A protein surface built from helices poses a problem of mixed chemistry: its leucines and aromatic rings lie among side chains that are charged or form hydrogen bonds, and a partner must cover the first kind without stranding the second away from water. The target here is such a surface, on the flagellar protein FliT from Pseudoalteromonas, and the partner is an 83-residue minibinder. All structures and binding outcomes are computational estimates, and none has been measured.

Target sequence: MQANIHDLQAQLEKVESALSEENIESCVELVNELHLMLESFFNSDSDIPSEAHPQLNQLLQKLDGYSSDILLKKNEAKSQLTSIVKNKKKVGLYNQIK

Starting binder: NNSSFSSSESERQIIERYYRVKLLKVLGEENIDYDEFFAKISNYDLEYLKYVLEELLEDGTFSEKARKKLERLLEMAEELISQ

The predicted pose of the binder on its target:
């Protein structure tokens, strides 16, 4: 049985939940599964009804943004280490006004 | 208002966005199986993939490692298109 748009949306909502909990490992797993579902959906021979285009476009736009957010949260873990080092030096920079 | 929505333009945008999302996922992987990646992409879709790859390379915000992956993918897409 091919994934339909409702199944894709339900999976995206699981990604959204994992993002709000800041559970990056869960986000990666859920996003990977969503990519498999998308591959199955787009490889089907079924035409996409024009009425579904806005929902599908919105789903893909959200996933694009969440993929960036997930990468940022991984970099944030690295940046937290860098920020700890910068915070030790930042005492002299605190008075910079831009 | 339903008067002028083009299904071919909307469909093109959806396919381009799908490939953008697919490429962003692939860039996050440690190792890319390039042959497997292209094995699942129809010849019809190679032009969409090439367009998105060119857009991503023009972006300029990717790391050197990610940019090299994008360049390899673009090179392979161009080779497949020219066959």
């Amino acid at each position: 049985m091919q994934a339909n748009i409702h199944d894709l949306q339900a999976q995206l909502e699981k990604v959204e939940s994992a993002l709000s909990e800041e559970n990056i490992e869960s986000c990666v797993e859920l996003v990977n599964e969503l990519h498999l579902m998308l591959e199955s959906f787009f490889n089907s021979d079924s035409d996409i009804p024009s009425e579904a285009h806005p929902q599908l476009n919105q789903l893909l736009q959200k996933l694009d943004g969440y993929s960036s957010d997930i990468l940022l949260k991984k970099n944030e873990a690295k940046s937290q280490l860098t920020s700890i080092v910068k915070n030790k030096k930042k005492v002299g920079l605190y008075n910079q006004i831009k | 208002n339903n008067s002028s929505f083009s299904s071919s333009e909307s469909e093109r945008q959806i396919i381009e966005r799908y490939y953008r999302v697919k490429l962003l996922k692939v860039l996050g992987e440690e190792n890319i199986d390039y042959d497997e990646f292209f094995a699942k992409i129809s010849n019809y879709d190679l032009e969409y993939l090439k367009y998105v790859l060119e857009e991503l390379l023009e972006d300029g915000t990717f790391s050197e490692k990610a940019r090299k992956k994008l360049e390899r993918l673009l090179e392979m897409a161009e080779e497949l298109i020219s066959q």

Each variant is made from the parent sequence, the best binder found up to that point. Edited residues always belong to the binder.

The first variant changes Ser10 to Asn and Lys25 to Asp, both in helix 1. Ser10 hydrogen-bonds to target His53, and Lys25 lies against target Asn32 and His35. The edits leave the predicted hold on the target looser. The binder shifts, Asn10 touches His53 without the hydrogen bond, and Asp25 reaches only His35. Either loss could contribute.

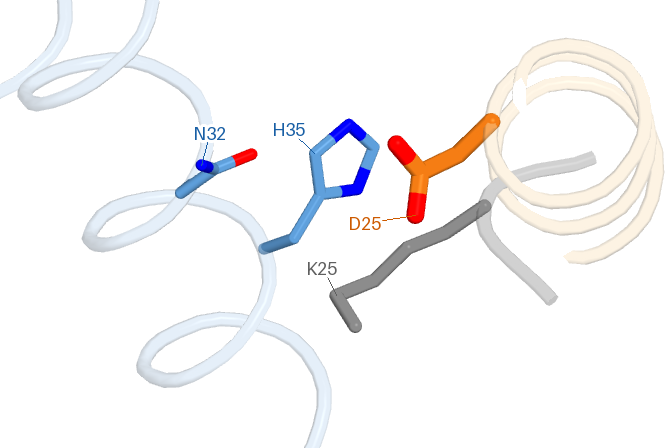
Lys25 to Asp beside target Asn32 and His35, with the old side chain gray, the new one orange and target residues blue. Each close-up shows one of several predicted models, with close polar atoms joined by dashes; the discussion ignores those that don't recur across predictions.

Lys65 to Glu reverses a charge in helix 4, at a position with no lasting target contact. Predicted binding is about the same. Glu65 forms a salt bridge with target Lys78, but such a pair may do little more than repay the cost of shedding water. The edit is not kept.

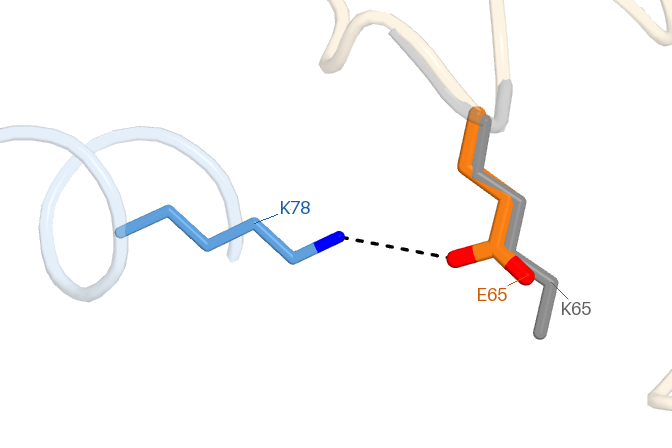
Lys65 to Glu near target Lys78, with the old binder laid onto the new pose.

Val21 to Tyr, in helix 1, comes with Lys40 to Arg, in a loop. Val21 sits among target His35, Leu63 and Asp64, while Lys40 pairs with target Glu39. The variant is modelled as the weaker binder. Arg40 keeps the salt bridge and adds a backbone hydrogen bond to target Asn43, but the binder moves, and its Tyr21 and Arg20 both lose Asp64. The ring may be too bulky for this position.

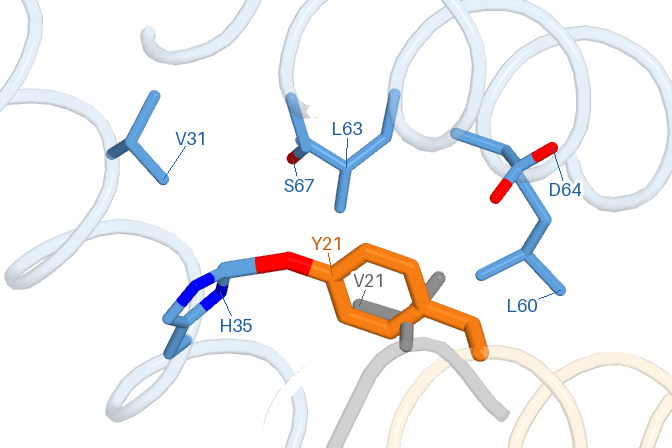
Val21 to Tyr among target His35, Leu60, Leu63 and Asp64.

Lys22 to Glu and Lys25 to Phe replace two helix 1 lysines, the first paired with target Glu39 and the second touching target Asn32 and His35. The combination is predicted to lower affinity. In a shifted pose, Glu22 hydrogen-bonds to His35 but lies close to Glu39, and Phe25 meets target Val31, His35 and Leu63. Turning an attraction into a repulsion plausibly outweighs the new nonpolar contact.

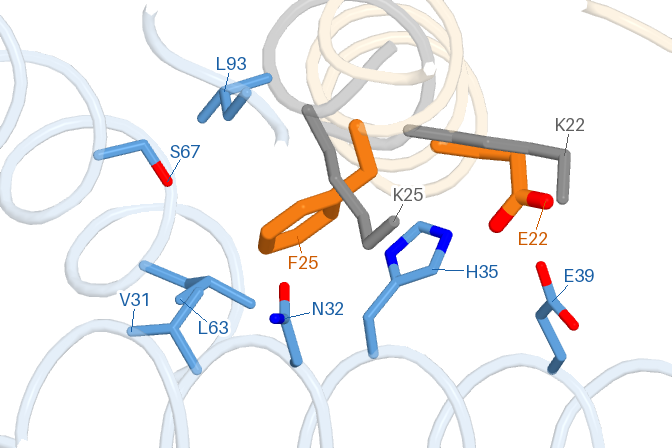
Lys22 to Glu and Lys25 to Phe, with target Val31, Asn32, His35, Glu39 and Leu63.

Ile14 to Val and Tyr18 to Val shorten side chains on successive turns of helix 1. Ile14 contacts target Phe42, His53, Leu56 and Asn57, and Tyr18 covers target Leu38 and Phe42. These edits leave the computed hold far looser, and the binder can no longer be placed reliably. Valines are probably too small to fill this hydrophobic patch, though the two effects cannot be separated.

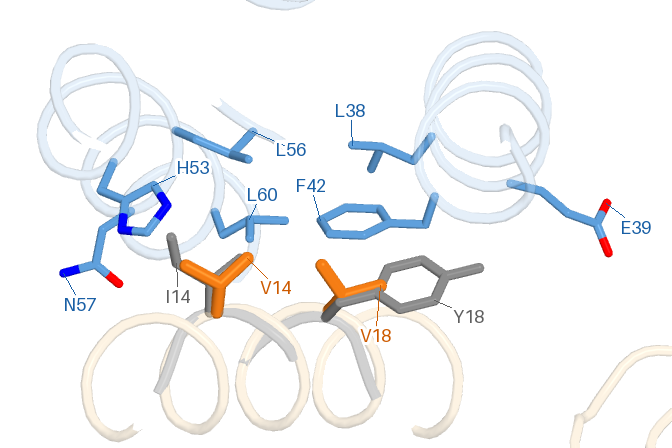
Ile14 to Val and Tyr18 to Val laid onto the earlier pose, near target Leu38, Phe42, His53 and Leu56.

Lys25 to Thr, made alone, alters the side chain that rests on target Asn32 and His35. Binding afterward is expected to be far weaker, and no dependable bound arrangement emerges. Threonine lacks lysine's reach, and its branching near the backbone suits helices poorly. Both may matter, but there are no new contacts to inspect.

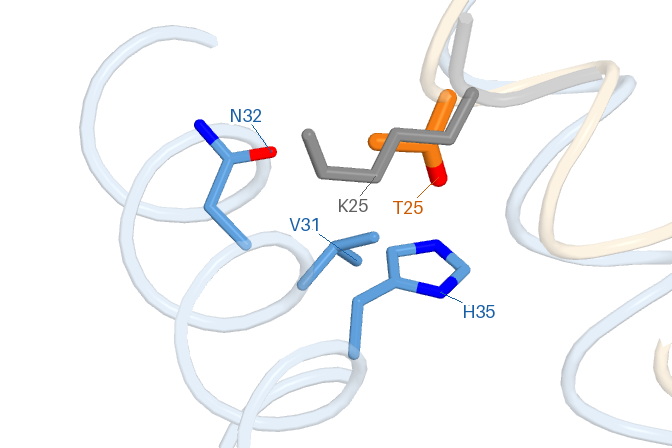
Lys25 to Thr beside target Val31, Asn32 and His35.

Leu24 to Ile is paired with Glu71 to Arg. Leu24, in helix 1, only grazes target Asp64, and Glu71, in helix 4, has no consistent partner on the target. The variant is predicted to be neither appreciably stronger nor weaker. Ile24 brushes target Asp64 and Ser67 while Arg71 stays unengaged, so the interface seems hardly changed. Neither edit is retained.

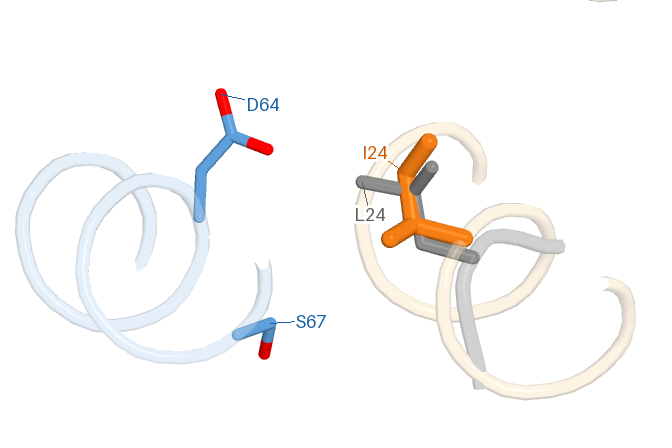
Leu24 to Ile near target Asp64 and Ser67.

Arg20 to Ala and Leu24 to Ser change two helix 1 neighbors of target Asp64, with which the arginine forms a salt bridge and the leucine makes slight contact. The pair is computed to lower affinity. The binder repositions, with Ala20 against target Thr82 and Ser24 hydrogen-bonded to Asp64. Trimming both side chains may remove support for the original placement. The starting binder remains the parent sequence.

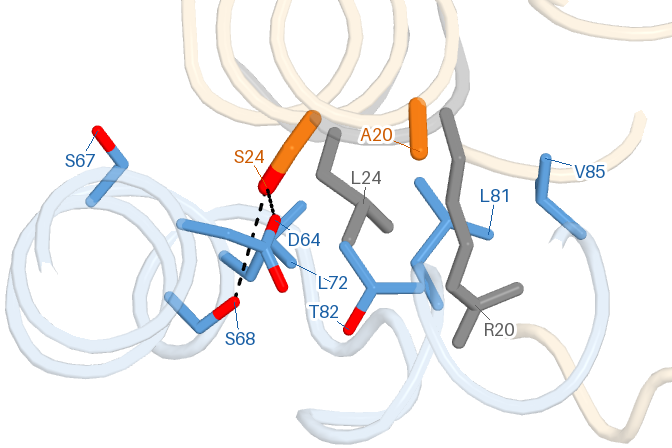
Arg20 to Ala and Leu24 to Ser near target Asp64 and Thr82, with the old binder laid onto the new pose.

Ile15 to Arg, in helix 1, and Ser63 to Thr, in a loop, affect residues that make no regular contact with the target. They leave the predicted hold tighter. Arg15 now lies against target Phe42, Thr63 remains out of contact, and binder Arg20 no longer packs against target Asp64. Arginine's long chain and flat, charged tip suit an aromatic neighbor, which may explain the gain, although neither edit is tested alone. Both enter the parent sequence.

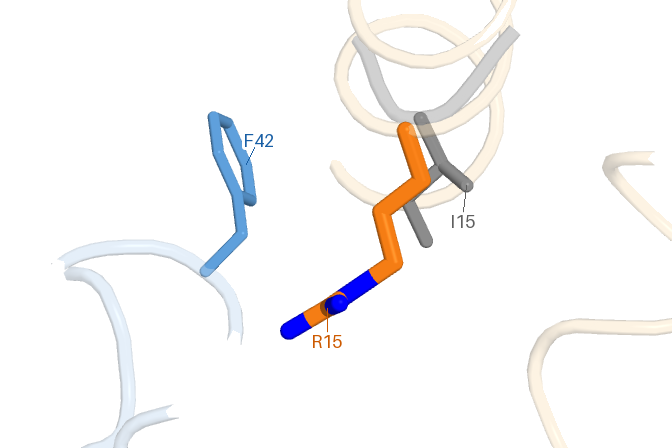
Ile15 to Arg beside target Phe42.

Asn2 to Tyr changes a loop residue with no settled contact, while the accompanying Tyr18 to Ile replaces a ring that now touches target Leu38, Phe42 and Leu60. Modelled binding is far weaker, with no trustworthy placement of the binder. As with valine here, a branched aliphatic side chain probably cannot cover what the ring does, though the loop edit may share the blame.

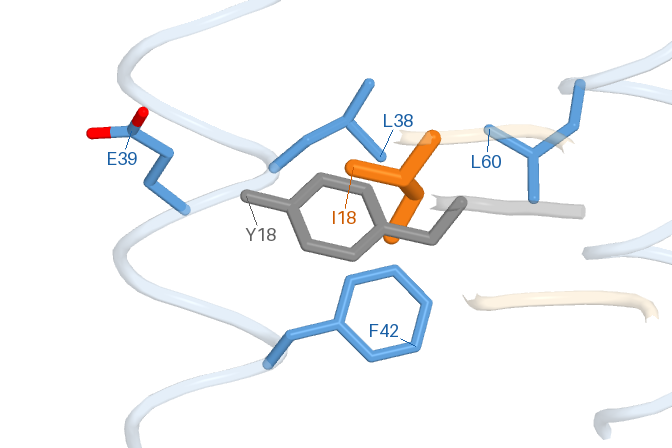
Tyr18 to Ile among target Leu38, Glu39, Phe42 and Leu60.

Val21 to Leu adds one carbon to a side chain that currently contacts target Leu63 and Asp64. The variant is predicted to be the stronger binder. The pose adjusts so that Leu21 meets target Leu60 and Asp64, and binder Arg20 gives up its salt bridge to Asp64. Leucine's reach and preference for helices appear to more than compensate. The edit is carried forward.

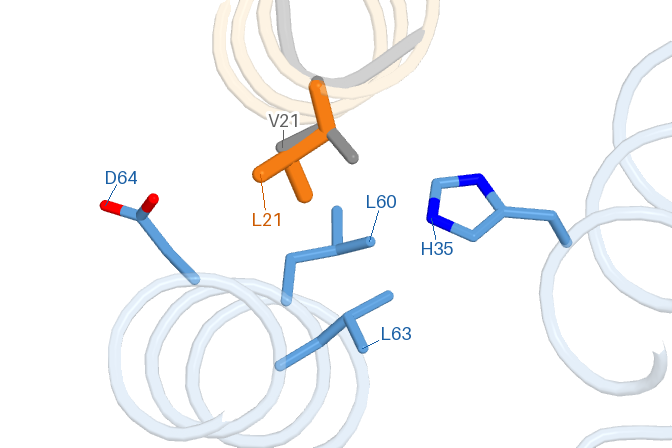
Val21 to Leu near target His35, Leu60, Leu63 and Asp64, with the old binder laid onto the new pose.

Lys65 to Glu returns alongside Ala66 to Asn. Neither of the original helix 4 residues engages the target steadily. Together the edits are expected to enhance affinity. Asn66 hydrogen-bonds to the backbone of target Ile97, and the binder settles differently, bringing its Leu24 onto target Leu93 and Ile97 and its Leu27 onto Ile97. This added patch near the target's C terminus is a likely source of the gain. Glu65 has no stable contact and was neutral in an earlier background, which points toward Asn66 without isolating it. Both edits join the parent sequence.

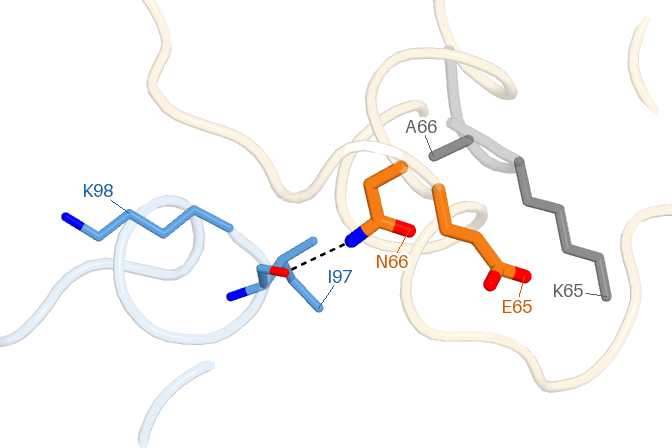
Ala66 to Asn and Lys65 to Glu, with target Ile97 and Lys98.

Ser10 to Val and Ile14 to Leu alter the hydrogen-bond partner of target His53 and the side chain seated among target Phe42, His53, Leu56 and Asn57. They leave the modelled hold far looser. Val10 cannot make the hydrogen bond, Leu14 misses Phe42, and binder Glu11 loses its bond to the backbone of target Ile48. A hydrogen bond gained between binder Arg17 and Asn57 apparently cannot offset these losses.

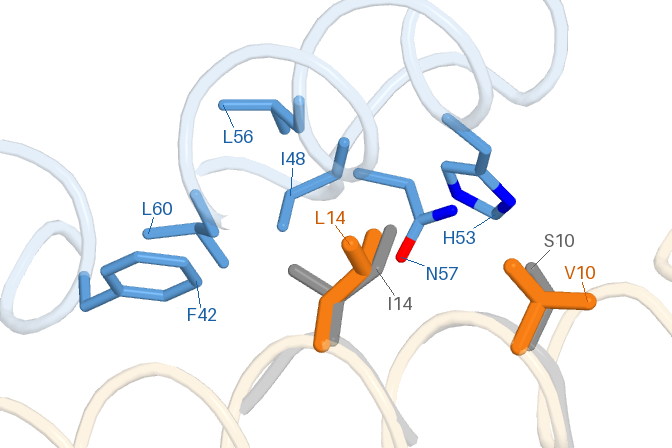
Ser10 to Val and Ile14 to Leu, with target Phe42, Ile48, His53, Leu56 and Asn57.

Ile14 to Phe puts a ring into that same cluster of target Phe42, His53, Leu56 and Asn57. Predicted binding is weaker. Phe14 keeps these neighbors and adds target Ile48 and a backbone hydrogen bond to Asn57, which binder Gln13 and Arg17 also now engage. Binder Glu11, however, loses both its packing and its hydrogen bond with Ile48. The ring may crowd it away, so added contacts need not mean a better fit.

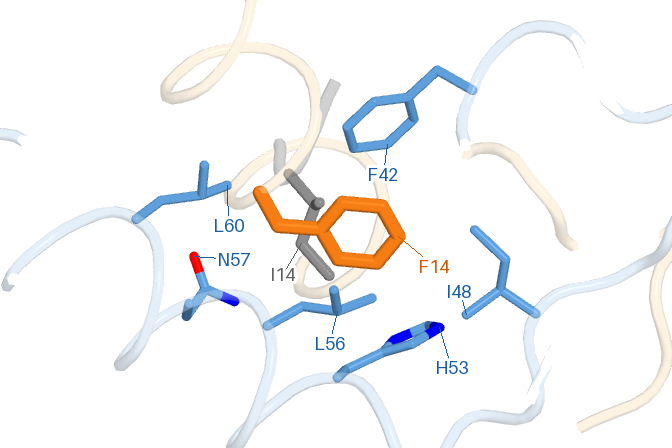
Ile14 to Phe among target Phe42, Ile48, His53, Leu56 and Asn57.

Ser10 to Thr is combined with Leu21 to Met. Ser10 bonds to target His53, and Leu21 now rests on target Leu60, Leu63 and Asp64. The variant is computed to be the weaker binder. Those contacts all survive and Met21 adds target His35, while binder Lys25 loses a hydrogen bond to target Asn32. That loss or methionine's flexibility may contribute, but the contacts give no clear explanation.

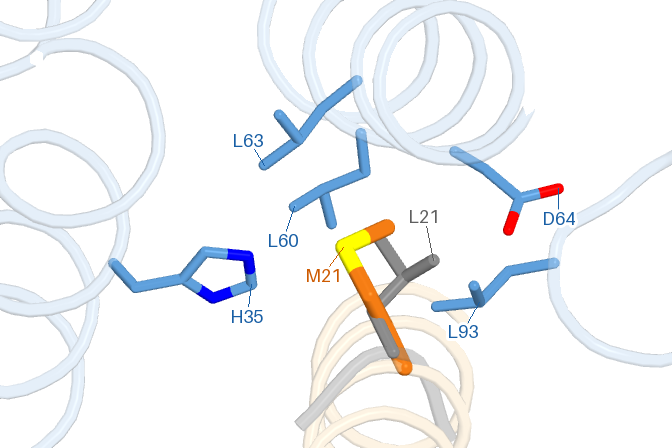
Leu21 to Met among target His35, Leu60, Leu63 and Asp64.

Glu11 to Gln accompanies Leu21 to Phe. Glu11, in helix 1, bonds to the backbone of target Ile48 while lying near the like-charged target Asp47, and Leu21 touches target Leu60, Leu63 and Asp64. The pair is predicted to lower affinity greatly. Gln11 leaves Ile48 for target His53, and Phe21 moves toward target Val31, His35 and Leu38. In the shifted pose, binder Arg15 loses its bond to the backbone of target Phe42, and binder Leu24 parts from target Leu93 and Tyr94. As with tyrosine, a ring at position 21 may displace the helix, although the lost Glu11 bond could matter too.

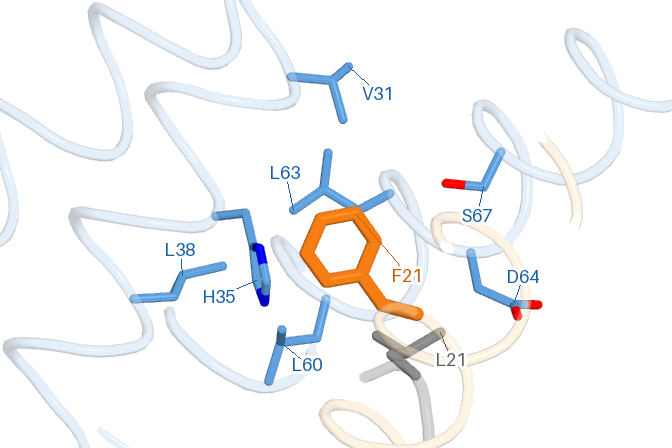
Leu21 to Phe among target Val31, His35, Leu38, Leu60, Leu63 and Asp64.

The best design therefore carries Ile15 to Arg, Val21 to Leu, Ser63 to Thr, Lys65 to Glu and Ala66 to Asn. It is predicted to bind far better than the starting binder, with a confidently modelled interface.

Final binder: NNSSFSSSESERQIRERYYRLKLLKVLGEENIDYDEFFAKISNYDLEYLKYVLEELLEDGTFTEENRKKLERLLEMAEELISQ

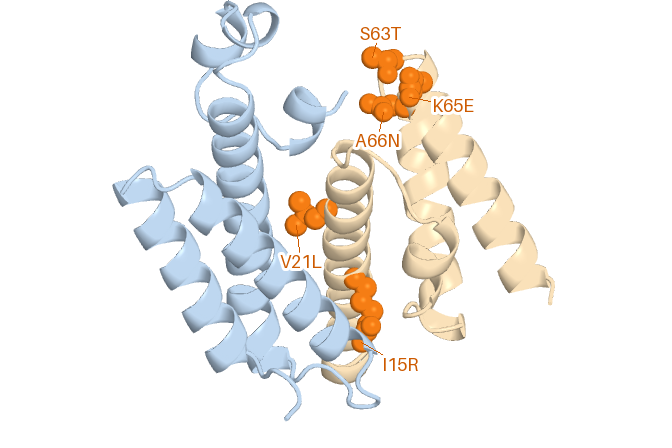
The whole final complex, with the target pale blue, the binder pale orange and side chains that differ from the start as orange spheres.

The predictions favor a binder whose helix 1 fits closely over target Leu38, Phe42, Leu56, Leu60 and Leu63, using isoleucine at position 14, tyrosine at 18 and leucine at 21. Around that core they favor Ser10 for target His53, Glu11 for the backbone of target Ile48, Arg15 for target Phe42, Lys22 for target Glu39, and the long Lys25 for target Asn32 and His35. They also favor reaching the target's C-terminal Leu93, Tyr94 and Ile97, with binder leucines at 24 and 27 and a hydrogen bond from Asn66. Single edits argue against phenylalanine at 14 and threonine at 25. Paired edits, with less certainty, argue against valine or leucine at 14, losing the ring at 18, adding a ring at 21, and placing an acid opposite target Glu39.